# Side-chain changes in a minibinder against adenylosuccinate lyase

A helical surface that mixes nonpolar and charged side chains poses a double problem: a binder must cover the nonpolar parts closely without leaving polar groups buried and unpaired. Here that surface belonged to adenylosuccinate lyase from Lactobacillales, and the binder was a 67-residue minibinder with two helices. Every structure and binding outcome was computed, and none was measured.

Target sequence (possibly one domain of the enzyme): MLERYSRPEMQQIWSLQNQYQSWLEVEVLACQAWSKVGEVPEADALKITENASFTTERVQELEKVTKHDVVAFTRAVSESLGAERKWVHFGLTSTDVVDYSSGLSFKASRRRFTGRFKRVISNY

Starting binder: MEDAEAAIERAELVYKLAVRIAELISEDNEDPDDDDGDDRFIEFADVFFELVRDKFERIMERMAEAQ

Structure prediction before any mutation:
């Protein structure tokens, strides 16, 4: 229930919802990309694109059992789908969706793309 | 104003996640003698980054129209 939350607690919930929404967009785009290369059926990718959903509350409930935020998120999304849910997270590990802050950095061939992305933001 | 900042933060997070996913897929396919897996993952990564770029550009267009 949100009726007893203070303003800072509401802001935290909205930030967490944005984070999960970003994860959902990554998962959906991955399924679409796999479909374009022929690994995921187009009809299933379409169902995932149209129907995949979650609630922040459900993800948090599942995390209490899974003890892992990406696993909890993936499971919550799968609950919104039928048989096509088997393609959610296809080709990925449960930890691939989360951005590592420590121990990872952009290097080598990925820096060119990152630079273009930052330049676009800076010009606005 | 709040919507524009949230949209930019989301686009940056999606991009970072996309790069991380491509790196982990490449690491999971660490058999240097098996080149067949690399072609499939390279094609996937190219398509995936194009989809991410398209989404980011649409977000930026919508924010410009709103303000």
């Amino acid at each position: 229930m949100l009726e007893r939350y203070s303003r800072p607690e509401m802001q935290q919930i909205w930030s967490l919802q944005n984070q999960y929404q970003s994860w959902l967009e990554v998962e959906v785009l991955a399924c679409q990309a796999w479909s374009k290369v022929g690994e995921v059926p187009e009809a299933d990718a379409l169902k995932i694109t149209e129907n995949a959903s979650f609630t922040t509350e459900r993800v948090q409930e599942l995390e209490k059992v899974t003890k892992h935020d990406v696993v909890a998120f993936t499971r919550a999304v799968s609950e919104s789908l039928g048989a096509e849910r088997k393609w959610v997270h296809f080709g990925l590990t449960s930890t691939d969706v989360v951005d590592y802050s420590s121990g990872l950095s952009f290097k080598a061939s990925r820096r060119r793309f990152t630079g273009r992305f930052k330049r676009v933001i800076s010009n606005y | 104003m709040e919507d524009a900042e949230a949209a930019i933060e989301r686009a940056e997070l999606v991009y970072k996640l996309a790069v991380r996913i491509a790196e982990l897929i490449s690491e999971d396919n660490e058999d240097p003698d098996d080149d067949d897996g690399d072609d499939r993952f390279i094609e996937f990564a190219d398509v995936f980054f194009e989809l991410v770029r398209d989404k980011f550009e649409r977000i930026m267009e919508r924010m410009a129209e709103a303000q």

Each trial altered the incumbent, the best design up to that point. Residues belong to the binder unless labelled as the target's.

## The aromatic face of helix 2

Trial 1 combined Y15R in helix 1 with F44K, F48R and F56I in helix 2, and predicted affinity fell sharply. F44 had rested on target A30, A33 and W34, and F48 on target V26, L29 and A30, while Y15 and F56 had covered target F117, V120 and I121. The variant had no reliable pose. Placing charges against nonpolar surface was a likely cause, though no change was isolated.

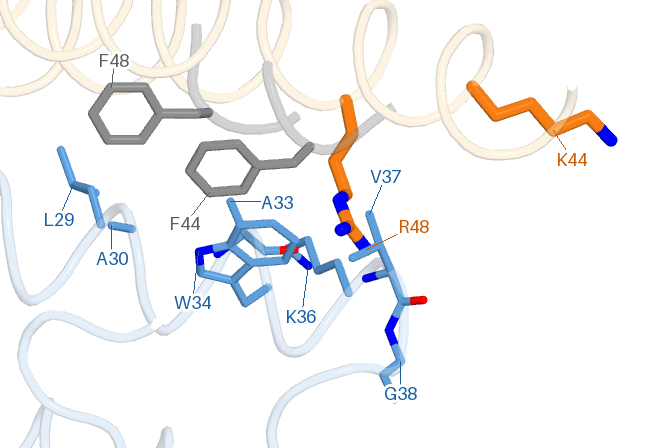
F48R and F44K near target L29, A30, A33 and W34, with old side chains gray, new ones orange and target residues blue. Here and below, any dashes link polar atoms that lie close in one sampled model; a bond that most other predictions lack is treated as absent in the text.

In trial 2, R20L and A22V in helix 1 with F44L and F49Y in helix 2 scored far below the incumbent. No dependable binding mode emerged. Leucine kept position 44 nonpolar but offered less surface than phenylalanine, and tyrosine added a hydroxyl where F49 had met target F113. Either could have contributed.

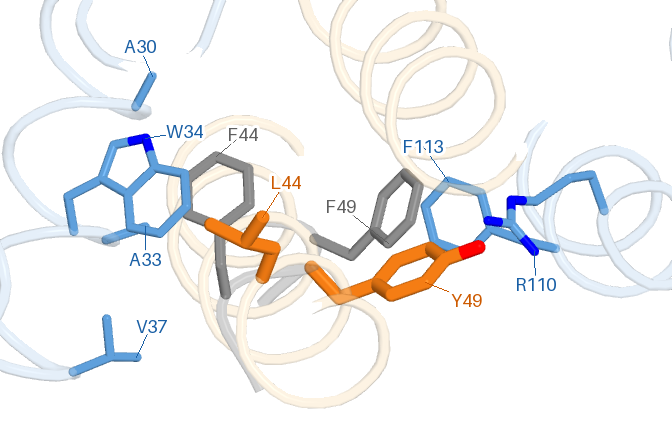
F44L and F49Y with target A30, A33, W34 and F113.

Trial 3, L13N with F56Y, was predicted to be tolerated, leaving the incumbent in place. Like the leucine before it, N13 only grazed target Q19 and S22. Y56 lost the packing on target V120 and I121, but the binder shifted, bringing F49 onto target I121 and R53 onto target Y124, perhaps in compensation.

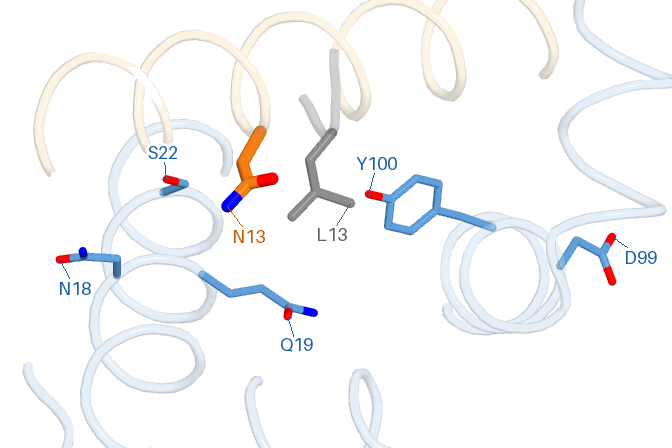
L13N beside target N18, Q19 and S22.

The changes in trial 4, L17I, F41K, F44W and F48L, were predicted to be severely damaging. The model could not place the binder with confidence. L17 and F48 had both touched target V26, and F41 and F44 had both touched target W34, so neighboring nonpolar contacts were disturbed together. The aromatic tryptophan did not rescue the combination.

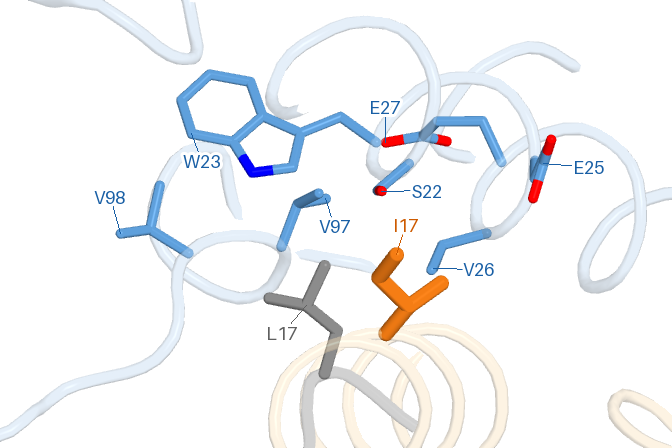
L17I near target S22, W23 and V26.

## Helix 1 and its surroundings

Trial 5 introduced V19K and R20D, and predicted affinity held level, so neither was kept. Although the pose moved, neither helix 1 position had a stable target contact before or after, which probably explained the indifference to charge.

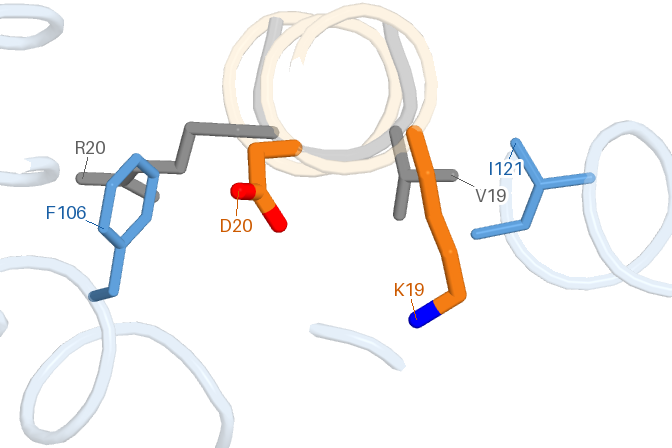
R20D and V19K with target F106 and I121.

With A6K, R20Y, L24A and F44Y, trial 6 scored far below the incumbent. No credible complex was obtained. A6 had only brushed target N18, and R20 and L24 had lacked lasting contacts. Suspicion therefore fell on Y44, which would have brought a hydroxyl to the patch around target W34.

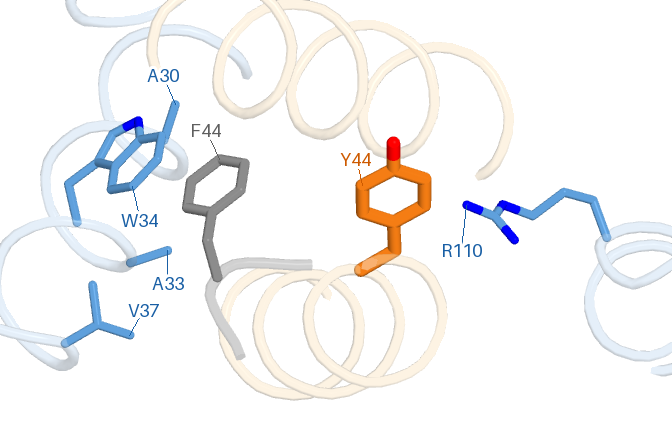
F44Y near target A30, A33 and W34.

Trial 7 paired V14T with Y15H; predicted affinity was about unchanged, and the incumbent stood. V14 had packed against target S22 and V26. Threonine, similar in shape but bearing a hydroxyl, stayed on target V26 and hydrogen-bonded to target S22 and E25. Position 15 moved from target F117 to Y124 as the binder shifted. The new bonds brought no net gain in this pairing.

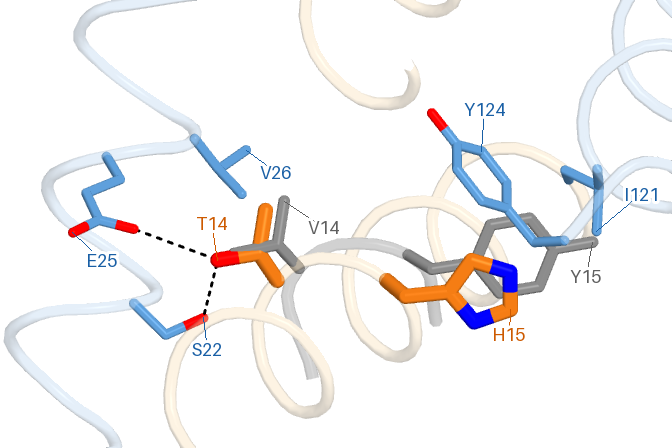
V14T and Y15H with target S22, E25, V26 and Y124.

E23I and I25M, in trial 8, were predicted to be neutral and were not retained. E23 had skimmed target R110, whereas I23 packed on target F106 in a shifted pose. M25 reached target L92 only marginally. This extra nonpolar contact apparently added little.

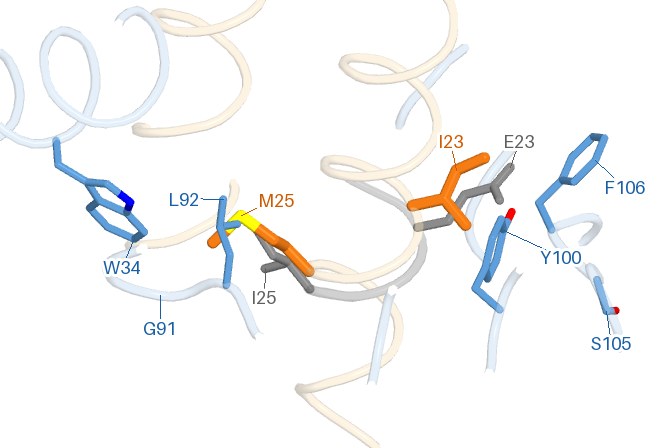
I25M and E23I with target L92 and F106.

Trial 9, Y15E with L17I, scored level with the incumbent and did not replace it. Glutamate gave up the tyrosine's contact with target F117, while I17 extended the leucine's contact with target V26 to target S22 and W23. A loss and a gain may have cancelled.

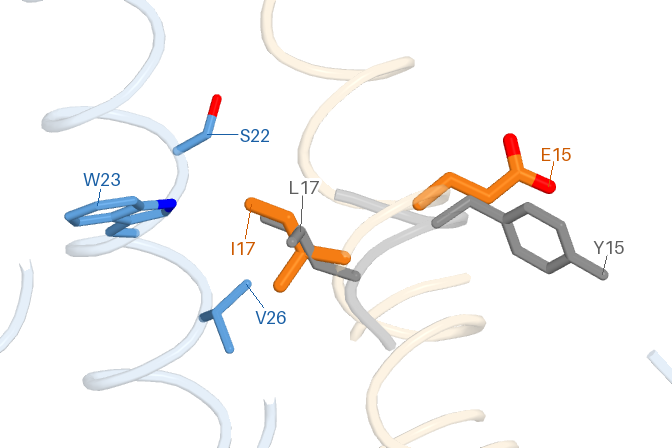
L17I and Y15E with target S22, W23 and V26.

In trial 10, A4P, L13R, L17I and E43A raised predicted affinity, and the variant became the incumbent. Where L13 had made glancing contact, R13 lay against target Q19 and S22, a polar surface plausibly suited to a long side chain with a charged tip. I17 packed on target W23 as well as V26. In helix 2, A43 largely withdrew from target V37, and P4, near the start of helix 1, stayed off the target. The pose also shifted, and credit could not be divided.

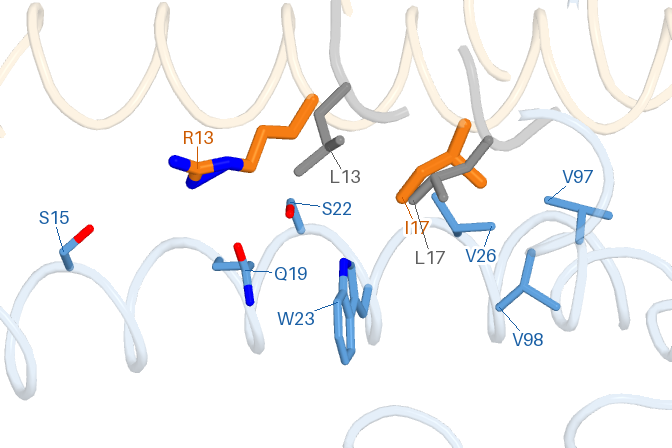
L17I and L13R with target Q19, S22, W23 and V26.

## The central contacts and the helix ends

Trial 11 made I17K, A22R, V47Q and F56L, and predicted affinity dropped steeply. A well-defined pose was lost. I17 had lain on target W23 and V26, A22 on target F113, and V47 on target A33 and K36, while F56 scarcely reached target V120. Putting charged or polar groups at those largely nonpolar contacts was probably costly.

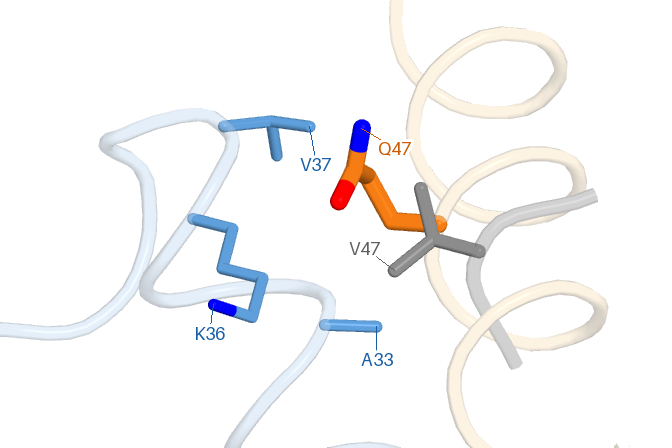
V47Q beside target A33, K36 and V37.

E57W and I59Q, late in helix 2, were predicted to be advantageous in trial 12 and were carried forward. Neither position contacted the target steadily in either design. The binder resettled, with F48 gaining target A33 and F49 leaving target F113, but the contacts did not explain the improvement.

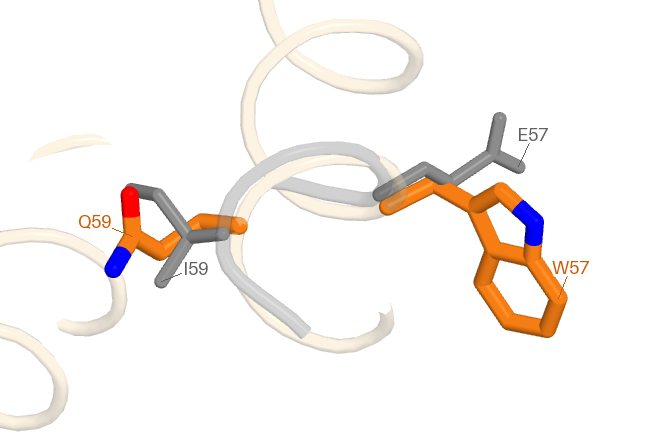
E57W and I59Q, with no target residue close enough to be drawn.

Trial 13 brought A6R and K16Y into helix 1 without appreciably moving predicted affinity, and both were dropped. R6 kept the backbone hydrogen bond that A6 had made to target N18, packed on target W14 and N18, and hydrogen-bonded to the backbone of target W14. Y16, unlike the lysine, reached target F113. More contacts again did not mean a better prediction.

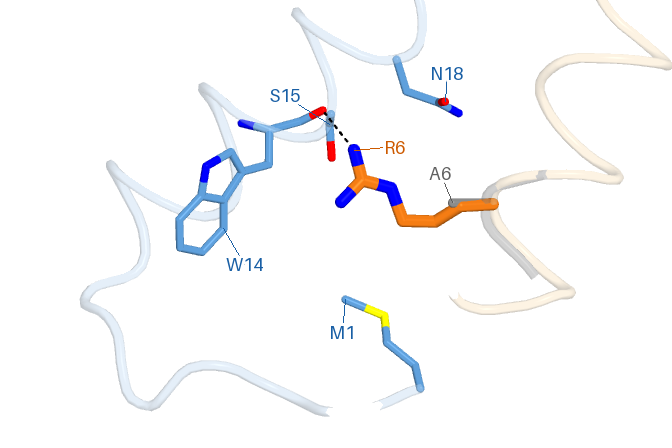
A6R near target W14 and N18.

For A6Q with V14T, in trial 14, predicted affinity fell. Q6 preserved the backbone bond to target N18. T14 exchanged valine's packing on target S22, E25 and V26 for hydrogen bonds to target S22 and E25. The bonds may not have repaid the lost packing, or the glutamine may have been responsible.

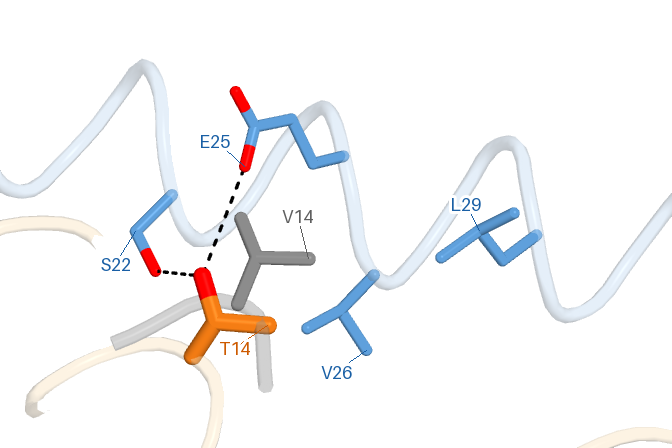
V14T among target S22, E25, V26 and L29.

Trial 15, comprising M1N, K16R, I42V and K55F, scored above the incumbent and succeeded it. Only position 55, in helix 2, touched the target steadily, packing on target E25 and L29 before and after. A phenyl ring should cover a leucine better than lysine does, making K55F a plausible but unproven source of the gain. The shifted pose lost the R10 salt bridge to target E25 and the I21 packing on target L92.

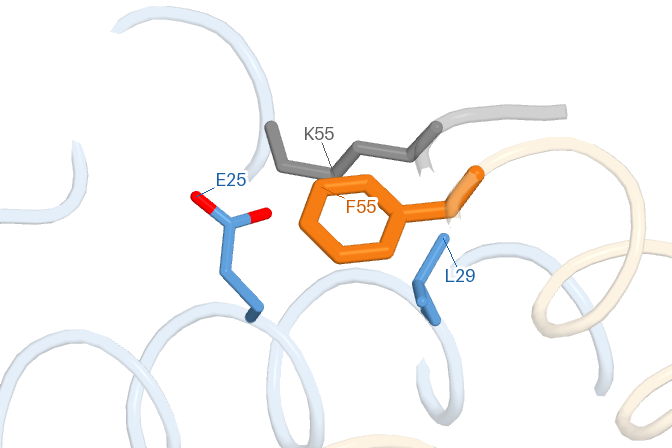
K55F against target E25 and L29.

## The two helices around target V26 to W34

In trial 16, V14T with F48L was predicted to be advantageous, and both changes were kept. T14 hydrogen-bonded to target S22 and E25, giving up valine's contact with target V26. L48 retained target L29 but released target A30 and A33. As the pose adjusted, R10 regained its salt bridge to target E25 and formed a backbone hydrogen bond to target S22. The smaller leucine may have let this polar network settle. Both changes had appeared in unsuccessful variants, so their value seemed to depend on context.

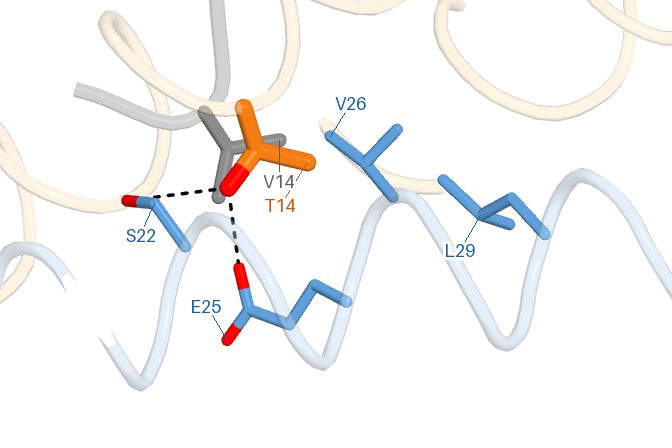
V14T with target S22, E25, V26 and L29.

Trial 17 combined A6Q and V47I, and predicted affinity fell a long way. I47 still packed on target A33 and K36, but Q6 lost the backbone bond to target N18. The displaced helix 1 also lost the R10 hydrogen bond to target N18, the I17 packing on target Y100 and the E27 packing on target F113. A6Q had now featured in two declines, although the bulkier I47 could also have moved the binder.

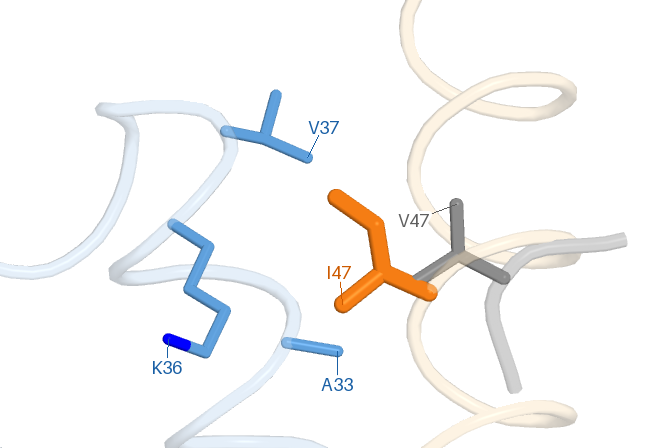
V47I beside target A33, K36 and V37.

R13D, F44Y, V47I and V52A together scored far below the incumbent in trial 18. The prediction settled on no trustworthy arrangement. Aspartate shortened and reversed the charge of the side chain on target Q19 and S22, and alanine trimmed the one on target L29. Y44 and I47 added bulk around target A33. Any of these could have spoiled the fit.

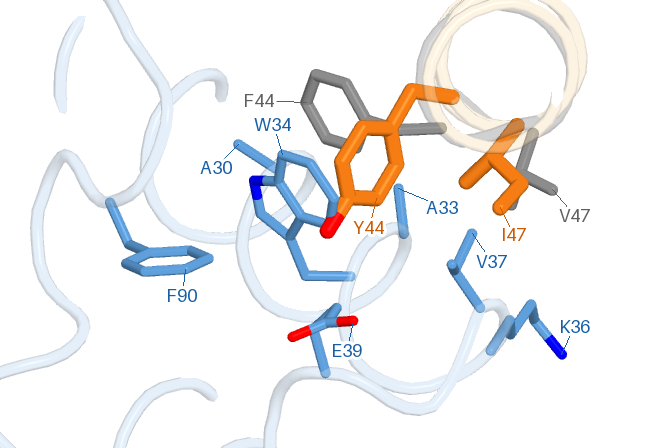
F44Y and V47I near target A30, A33, W34 and K36.

Trial 19 made V19I, I21Q, L24M and F44I, which were predicted to be highly damaging. The binder's placement became uncertain. V19 had no steady contact, and I21 and L24 had touched the target only lightly, near target L92 and D96 respectively. F44 had spanned target A30, A33, W34 and L92, so losing its ring was the likeliest cause.

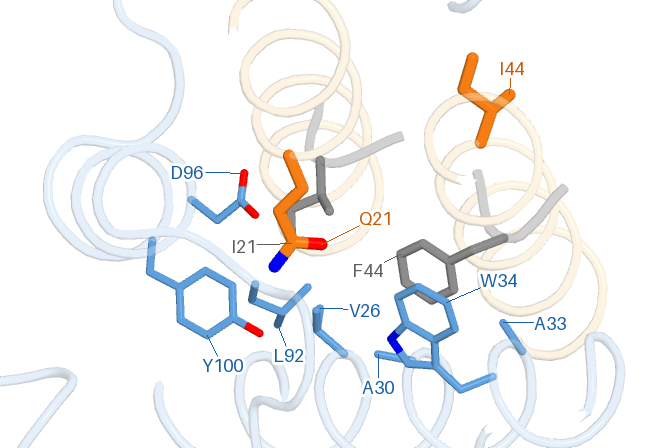
F44I and I21Q with target A30, A33, W34 and L92.

## What the predictions favor

The best design came from trial 16 and carried the changes from trials 10, 12, 15 and 16. It had a confidently modelled interface and scored far above the start in predicted affinity.

Final binder: NEDPEAAIERAERTYRIAVRIAELISEDNEDPDDDDGDDRFVAFADVLFELVRDFFWRQMERMAEAQ

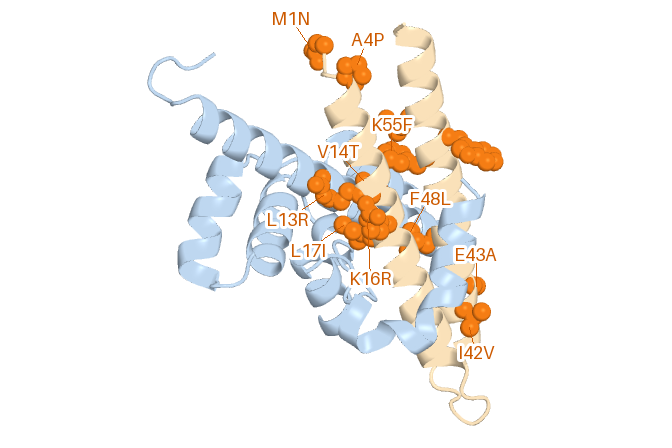
The final complex, with the target pale blue, the binder pale orange and side chains that differ from the start shown as orange spheres.

The predictions favored a nonpolar face on helix 2: F41 and F44 on target W34, V47 and L51 on target A33 and K36, and L48, V52 and F55 on target L29. Phenylalanine appeared the safest choice at position 44. Every variant replacing it lost a reliable pose, although each also carried other changes.

On helix 1, they favored a nonpolar I17 against target V26 and Y100, alongside polar partners for the polar surface. A6 and R10 bonded to target N18, R10 and T14 engaged target S22 and E25, and R13 lay on target Q19 and S22. Salt bridges from R20 to target D99 and, on helix 2, from R40 to target E39 completed the polar contacts.

The predictions argued against placing charges at positions 17, 44 and 48 and, more tentatively, against glutamine at 6 or replacing valine at 47. Adding peripheral contacts, as at positions 16 and 23, brought no clear predicted benefit.